Mutating a nanobody against a Chloroflexota DUF2442 protein

The target was a DUF2442 domain-containing protein from Chloroflexota: MLHEMVEVTNFRITGPYRLWLEFDDGAAQEIDFEPILYGNLYGPLRNPEVFAQVEIDPIARTLVWPNGADFDPETLRNWPQYRDAWIEAVARLRERDPAPVA

The starting nanobody, numbered sequentially along its chain: QVQLQESGGGLVQAGGSLRLSCAVSGSNFRIIYSGWYRQAPGKQREFVASINSRGVINYRDSVKGRFTISRDNAKNTVYLQMNSLKPEDTAVYYCNAEIIDYDRYRTLQEYWGQGTQVTVSS

Here is the predicted structure of the unmutated complex.
């Protein structure tokens, strides 16, 4: 690994649960979060009003949502490497995930 | 590798207090959510209290004002201070944590403790 300290520098909402992200190394990613929004921290983000309130935390330099949910910037920067493993990992939580409500 | 161990349960008279602890052990993880749940015999497990990595706290309505959740990040330990205990608080209390496991592709993982009995006599 050349560098683990990546920063999210900009984002744009491109769909219901989709964000386009820019990083300090000049890379960009478009991420669909919908398949992984399960569990007690991330499940509430399935409420579209909550998801849309995403911001960049100026201290952590990554995405943050109103309930305190965030992601490691390295995970976002290299999302294609982690996407399938995340979907697999949350599979058990889909059975039990409290449904987000409008 | 990651393990949760509850402690602090026991028998107490109504109106008394107990402090539960949940220690998270292991290596190379980040705790993003900690919570307490409880289950009485013949009933479904129910939410009691939670604290997330940003410090956002939630309580079940029936324990608000009596129970306080807190954490010690240096010890990877979450606490539940239970005051003004009532017989209906009798249950096995389970610690729950959601973590990012850096040894498992940086993915979200969920863990549960084995439970600690809290018995409140009238």
């Amino acid at each position: 690994m050349l560098h683990e300290m990546v920063e999210v520098t900009n984002f744009r909402i491109t769909g219901p649960y989709r964000l386009w992200l820019e990083f300090d190394d000049g890379a960009a990613q478009e991420i669909d979060f919908e398949p992984i929004l399960y569990g007690n921290l991330y499940g509430p983000l399935r409420n579209p009003e909550v998801f849309a309130q995403v911001e960049i935390d100026p201290i952590a330099r990554t995405l943050v949502w109103p309930n305190g949910a965030d992601f490691d910037p390295e995970t976002l920067r290299n999302w294609p490497q982690y996407r399938d493993a995340w979907i697999e990992a949350v599979a058990r939580l889909r059975e039990r995930d409290p449904a987000p409500v409008a | 590798q990651v393990q949760l161990q509850e402690s602090g349960g026991g028998l107490v008279q109504a109106g008394g207090s107990l402090r539960l602890s949940c220690a998270v052990s292991g290596s190379n993880f980040r705790i993003i959510y900690s919570g307490w749940y409880r289950q009485a015999p013949g009933k479904q497990r129910e939410f009691v209290a939670s604290i997330n990595s940003r410090g956002v706290i939630n309580y079940r309505d029936s324990v608000k004002g009596r129970f306080t959740i807190s954490r010690d990040n240096a010890k990877n330990t979450v606490y539940l201070q239970m005051n003004s205990l009532k017989p209906e608080d009798t249950a096995v209390y389970y610690c729950n944590a959601e973590i990012i496991d850096y040894d498992r592709y940086r993915t979200l993982q969920e863990y549960w403790g084995q439970g600690t009995q809290v018995t409140v006599s009238s």

Every structure, gain, loss and neutral result below was computed rather than measured.

1. Tyr33Lys in CDR1 with Tyr105His in CDR3 made predicted binding much weaker. The two tyrosines had rested against the target's Asn40 and Ala85, respectively. This candidate could not be placed reliably, and neither mutation could be blamed alone.

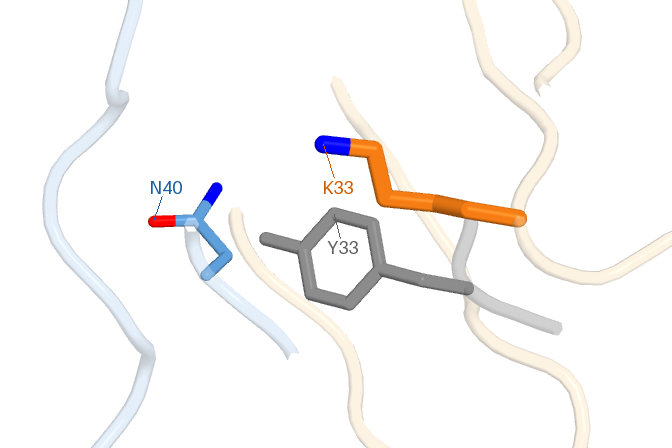
Tyr33Lys beside target Asn40, with the old side chain gray, the new one orange and target residues blue. Here and below, any dashes link polar atoms that lie close in one sampled model; the text follows the consensus of the predictions, so the two can differ.

2. Tyr102Arg with Tyr105Leu, both in CDR3, was predicted to be tolerated, without a gain. Arg102 gave up the tyrosine's hydrogen bond and packing with target Asp72, while Leu105 touched target Tyr82 as well as Ala85. A nearby acid did not guarantee arginine a salt bridge. The starting design remained the current lead.

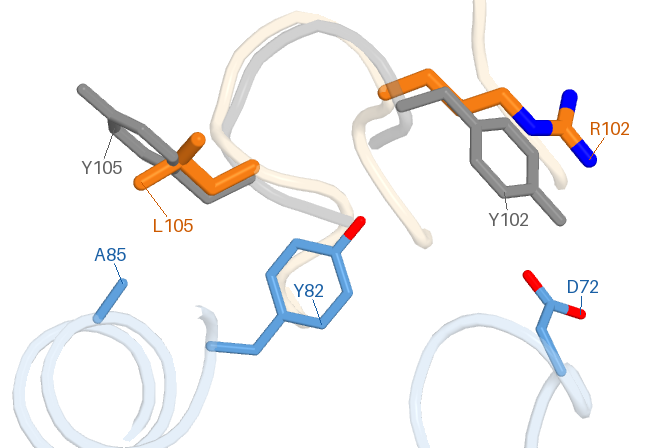
Tyr105Leu and Tyr102Arg with target Asp72, Tyr82 and Ala85.

3. Asn96His in CDR3 left predicted binding about the same and was not kept. Both side chains only grazed target Asn40, so there was probably little to lose.

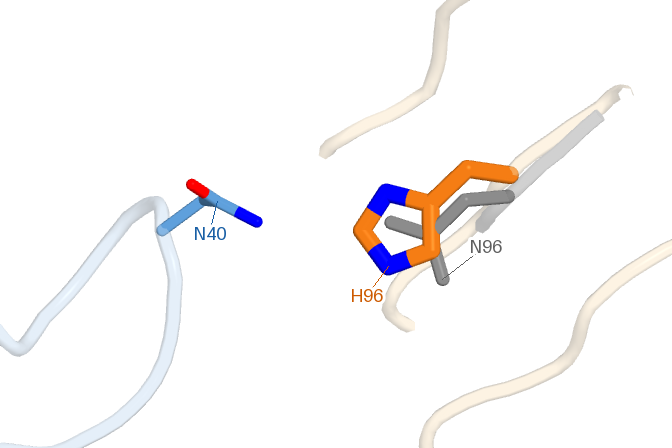
Asn96His near target Asn40.

4. Tyr33Phe with Leu108Gly in CDR3 was strongly disfavored by the calculation, and no trustworthy complex emerged. Leu108 had lain against target Tyr42 and Trp86. Glycine offers those rings no side chain, a plausible cost, though the binder also lost its Tyr33 hydroxyl.

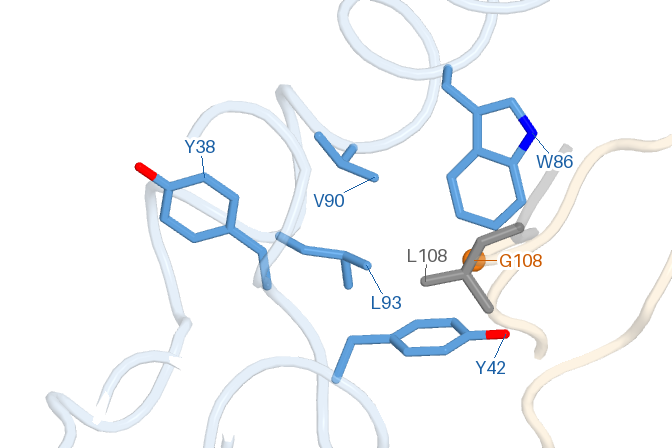
Leu108Gly overlaid on the earlier pose, with target Tyr38, Tyr42, Trp86, Val90 and Leu93.

5. Glu98Phe in CDR3 gave a far poorer predicted binder. The glutamate had nestled against target Gly39 and Asn40, hydrogen bonding to Asn40 and to the backbone of Asn40 and Leu41. A bulky ring cannot replace those bonds, which probably explains why the binding position became uncertain.

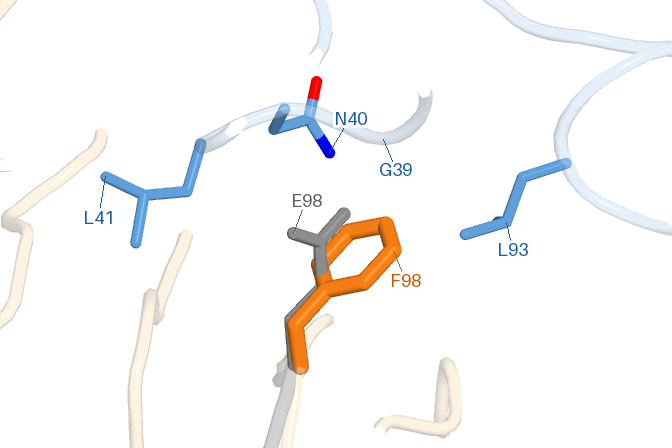
Glu98Phe overlaid on the earlier pose, with target Gly39, Asn40, Leu41 and Leu93.

6. With Ile100Met in CDR3, predicted binding was weaker. Both residues touched target Trp86, but the binder's Arg106 lost packing with target Glu74, and its Thr107 with Ala89. Branched isoleucine may support the loop better than flexible methionine.

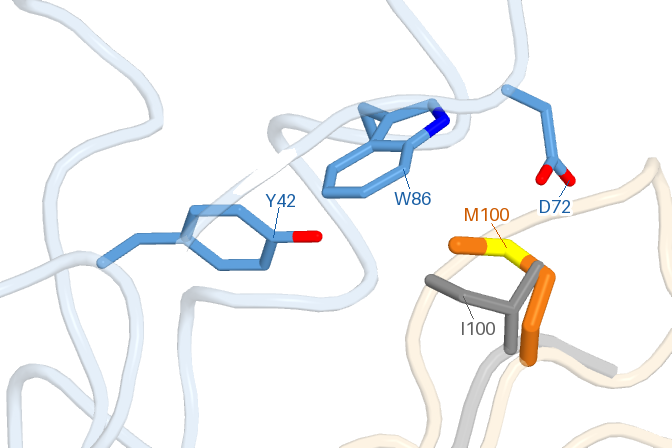
Ile100Met with target Tyr42, Asp72 and Trp86.

7. Thr107Ile with Glu110Thr, both in CDR3, was predicted to be damaging. Ile107 kept target Ala85 and Trp86 but lost Ala89, and Thr110 kept Leu93 but could not form the salt bridge to Arg96. The binder's Tyr105 and Arg106 also shed contacts. These losses apparently outweighed a new hydrogen bond from binder Asn96 to target Asn40.

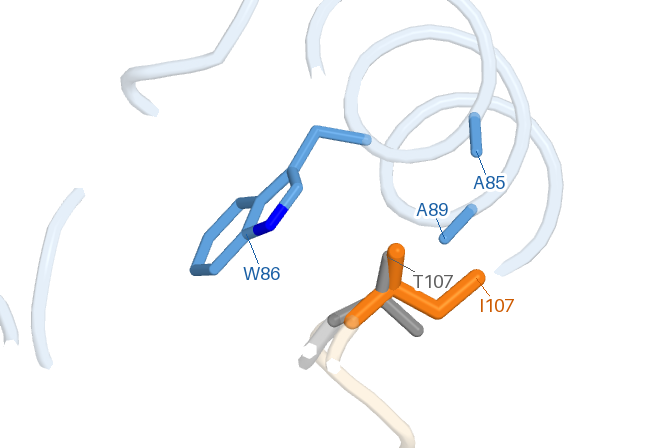
Thr107Ile with target Ala85, Trp86 and Ala89.

8. Val56Asn in CDR2 made predicted binding stronger. Valine had only brushed target Asn67, whereas the new amide hydrogen bonded to its backbone, a natural partner for a polar side chain. Binder Asn96 also gained a bond to target Asn40, so the benefit may not have been wholly local. This candidate became the current lead.

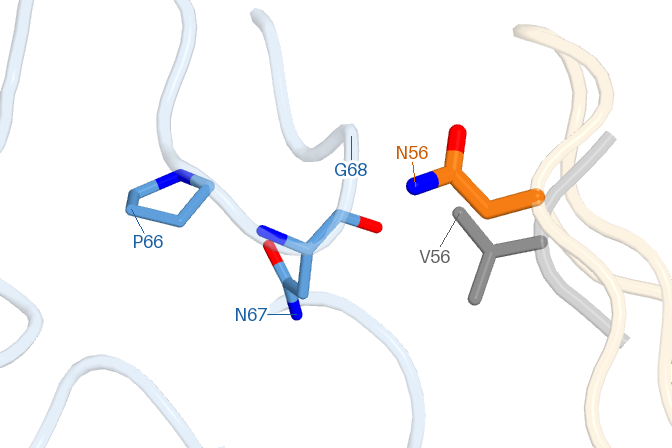
Val56Asn beside target Pro66, Asn67 and Gly68.

9. Arg54Lys in CDR2 was expected to be a much weaker binder. In the current lead, arginine formed salt bridges with target Asp57 and Asp70 and lay against Val64 and Gly68. Lysine retained only Asp70 and Gly68. Charge alone seemed insufficient, perhaps because spanning both acids takes arginine's broad guanidinium group.

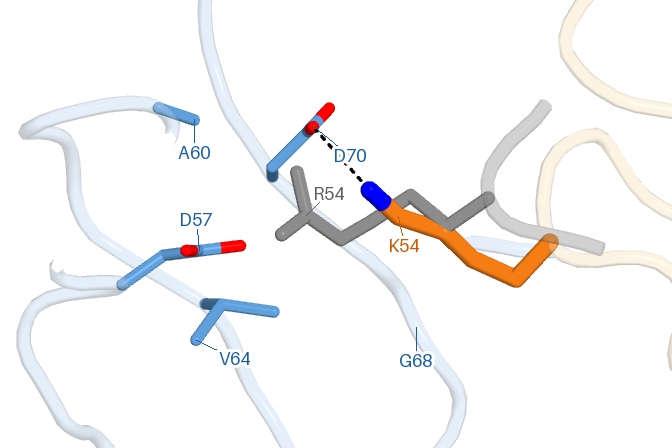
Arg54Lys with target Asp57, Ala60, Val64, Gly68 and Asp70.

10. Asn52Thr in CDR2 with Tyr105Arg was favored by the calculation. Thr52 stayed against target Leu41 but dropped the bond to Asn67's backbone. Arg105 kept target Ala85 and reached the backbone of Gln81 with a hydrogen bond. The binder's Arg54, Asn56 and Tyr94 added packing with target Asp57, Asn67 and Val101, respectively. Credit could not be divided, and both mutations entered the current lead.

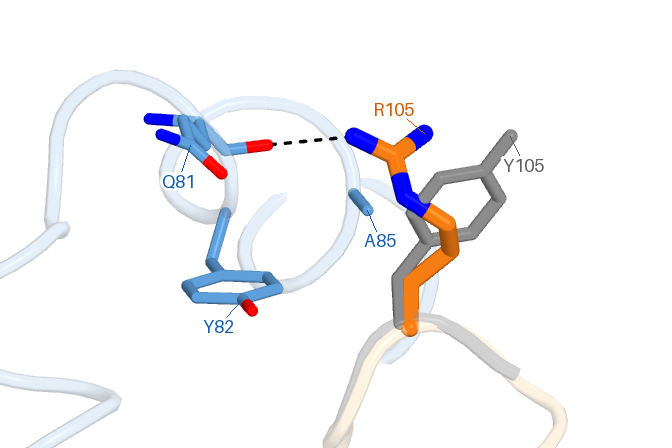
Tyr105Arg with target Gln81, Tyr82 and Ala85.

11. Tyr33Phe with Leu108Thr produced a poorer predicted binder. Phe33 kept target Asn40 but traded Leu41 for Ala99. The smaller, more polar Thr108 held Tyr42 and Trp86 but lost Leu93, and binder Ile100 left target Trp86. New contacts with the target's tail did not compensate, suggesting that the hydrophobic patch mattered more.

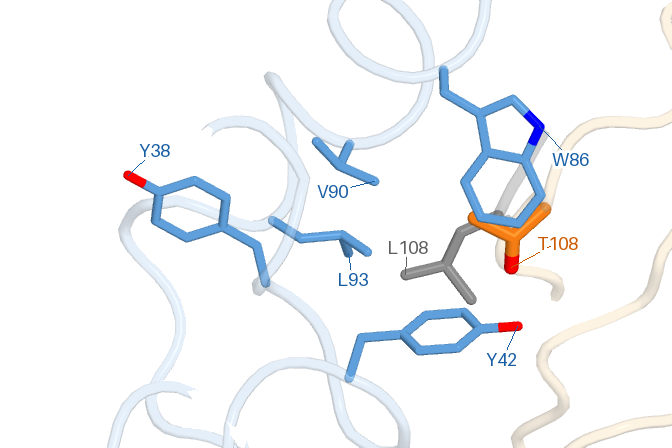
Leu108Thr with target Tyr38, Tyr42, Trp86, Val90 and Leu93.

12. Tyr102Lys with Arg106Gly in CDR3 was predicted to be advantageous. Lys102 had no lasting contact in place of the tyrosine's with target Asp72. Gly106 kept the backbone hydrogen bond to Trp86 but surrendered arginine's salt bridges to Asp72 and Glu74 and its hold on Tyr82. Binder Arg30 also lost target Asp72, and Arg105 its bond to Gln81. The contacts did not explain the gain, but the pair was carried into the current lead.

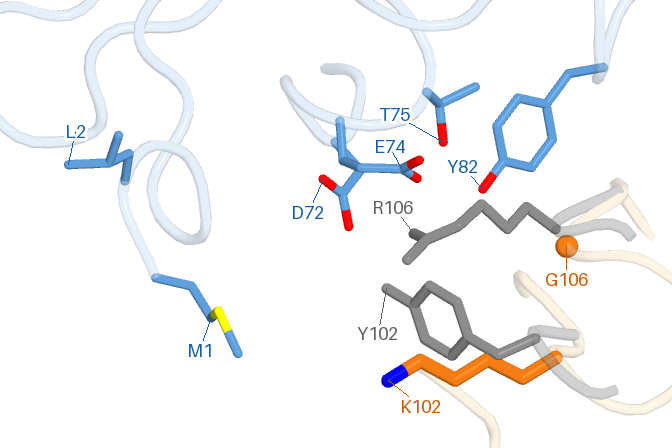
Arg106Gly and Tyr102Lys with target Met1, Leu2, Asp72, Glu74, Thr75 and Tyr82.

13. The reversal Asn56Val had little effect on predicted binding. Valine still touched target Asn67 and Gly68 but lacked asparagine's backbone hydrogen bond, which by then went to Pro66. That bond appeared dispensable in this background, despite the earlier gain. The current lead kept Asn56.

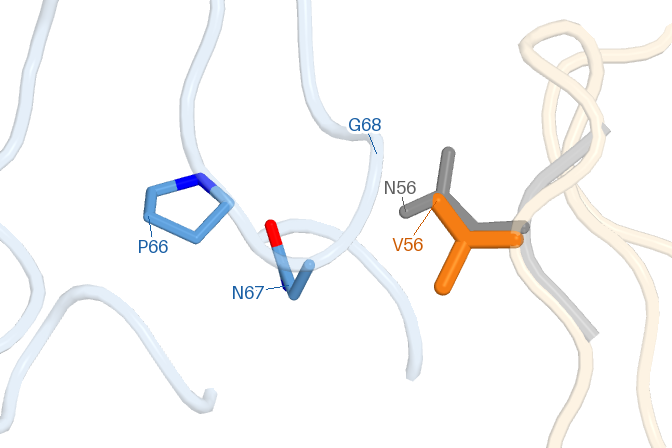
Asn56Val beside target Pro66, Asn67 and Gly68.

14. Ile32Val in CDR1 with Thr107Val was neutral in the calculation and was not adopted. The shorter Val32 kept target Leu41 but lost Tyr42, while Val107 exchanged Ala89 for Tyr82. Binder Arg30 regained target Asp72, and Gly106 lost its bond to Trp86. The gains and losses may have roughly cancelled.

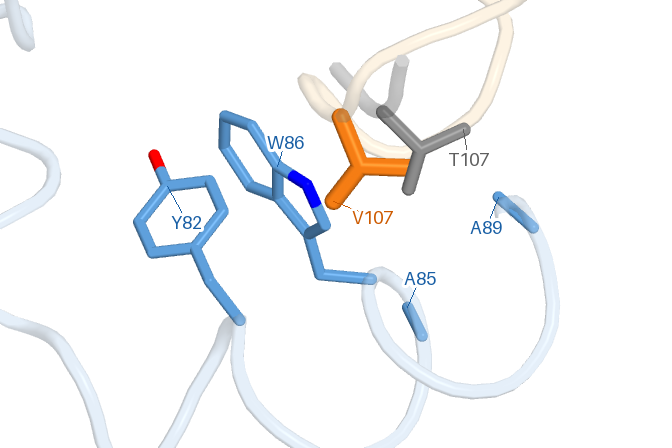
Thr107Val with target Tyr82, Ala85, Trp86 and Ala89.

15. Predicted binding was far weaker with Tyr33Asp and Gly106Arg. Asp33 hydrogen bonded to target Asn40 but lost Leu41, and Arg106 recovered its salt bridges to Asp72 and Glu74. The binder shifted, pulling its Arg54 off target Asp57 and Val64. Since earlier leads had accommodated Arg106, swapping a ring for a charge beside a hydrophobic residue was the likelier cause.

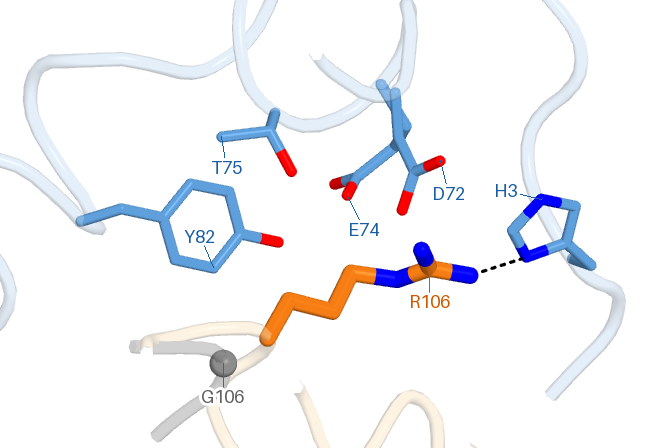
Gly106Arg with target His3, Asp72, Glu74, Thr75 and Tyr82.

16. Thr52Glu with Arg105Ser was predicted to be severely damaging. Glu52 still met target Leu41, while Ser105 lost Ala85 and only skimmed Tyr82. Binder Tyr33 lost target Leu41, and Asn56 lost Pro66 and Asn67. A carboxylate beside leucine may have unsettled this region, though the shortened side chain at binder position 105 could also have contributed.

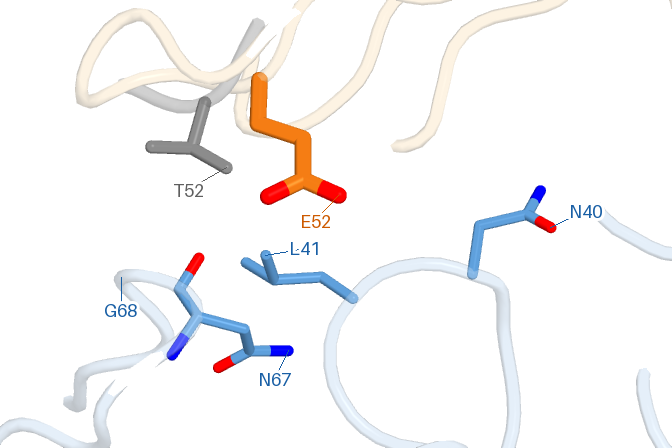
Thr52Glu with target Asn40, Leu41, Asn67 and Gly68.

Candidate 12 was the best overall. It carried Asn52Thr, Val56Asn, Tyr102Lys, Tyr105Arg and Arg106Gly, had a confidently modelled interface, and was expected to be a much stronger binder than the start: QVQLQESGGGLVQAGGSLRLSCAVSGSNFRIIYSGWYRQAPGKQREFVASITSRGNINYRDSVKGRFTISRDNAKNTVYLQMNSLKPEDTAVYYCNAEIIDKDRRGTLQEYWGQGTQVTVSS

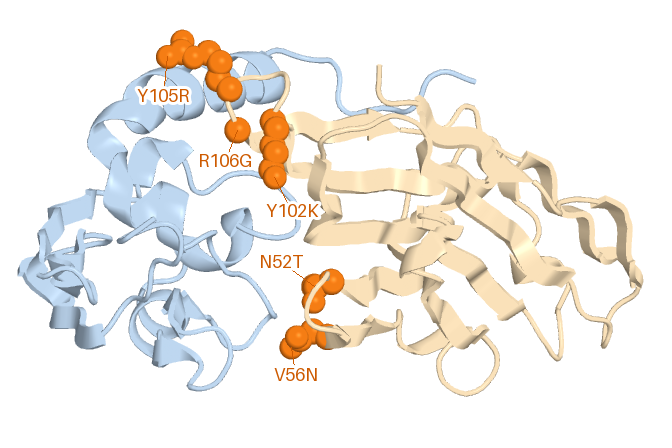
The final complex, with the target pale blue, the binder pale orange and side chains that differ from the start as orange spheres.

For this target, the predictions most clearly favor keeping two binder residues: Glu98, hydrogen bonding to the target's Asn40 and Leu41 loop, and Arg54, spanning target Asp57 and Asp70. They also favor branched hydrophobic side chains on the patch formed by target Tyr42, Trp86 and Leu93, supplied by binder Ile100 and Leu108. Near target Leu41, they favor Tyr33 and a small neutral residue at binder position 52, although those positions were only changed in pairs.

Binder position 56 accepted asparagine or valine, and 105 accepted tyrosine, leucine or arginine against target Ala85. Salt bridges to target Asp72 and Glu74 appeared optional. The predictions argue against an aromatic ring at binder position 98, lysine at 54 and methionine at 100 and, less directly, against shrinking Leu108 or placing acids beside target Leu41 at binder positions 33 and 52.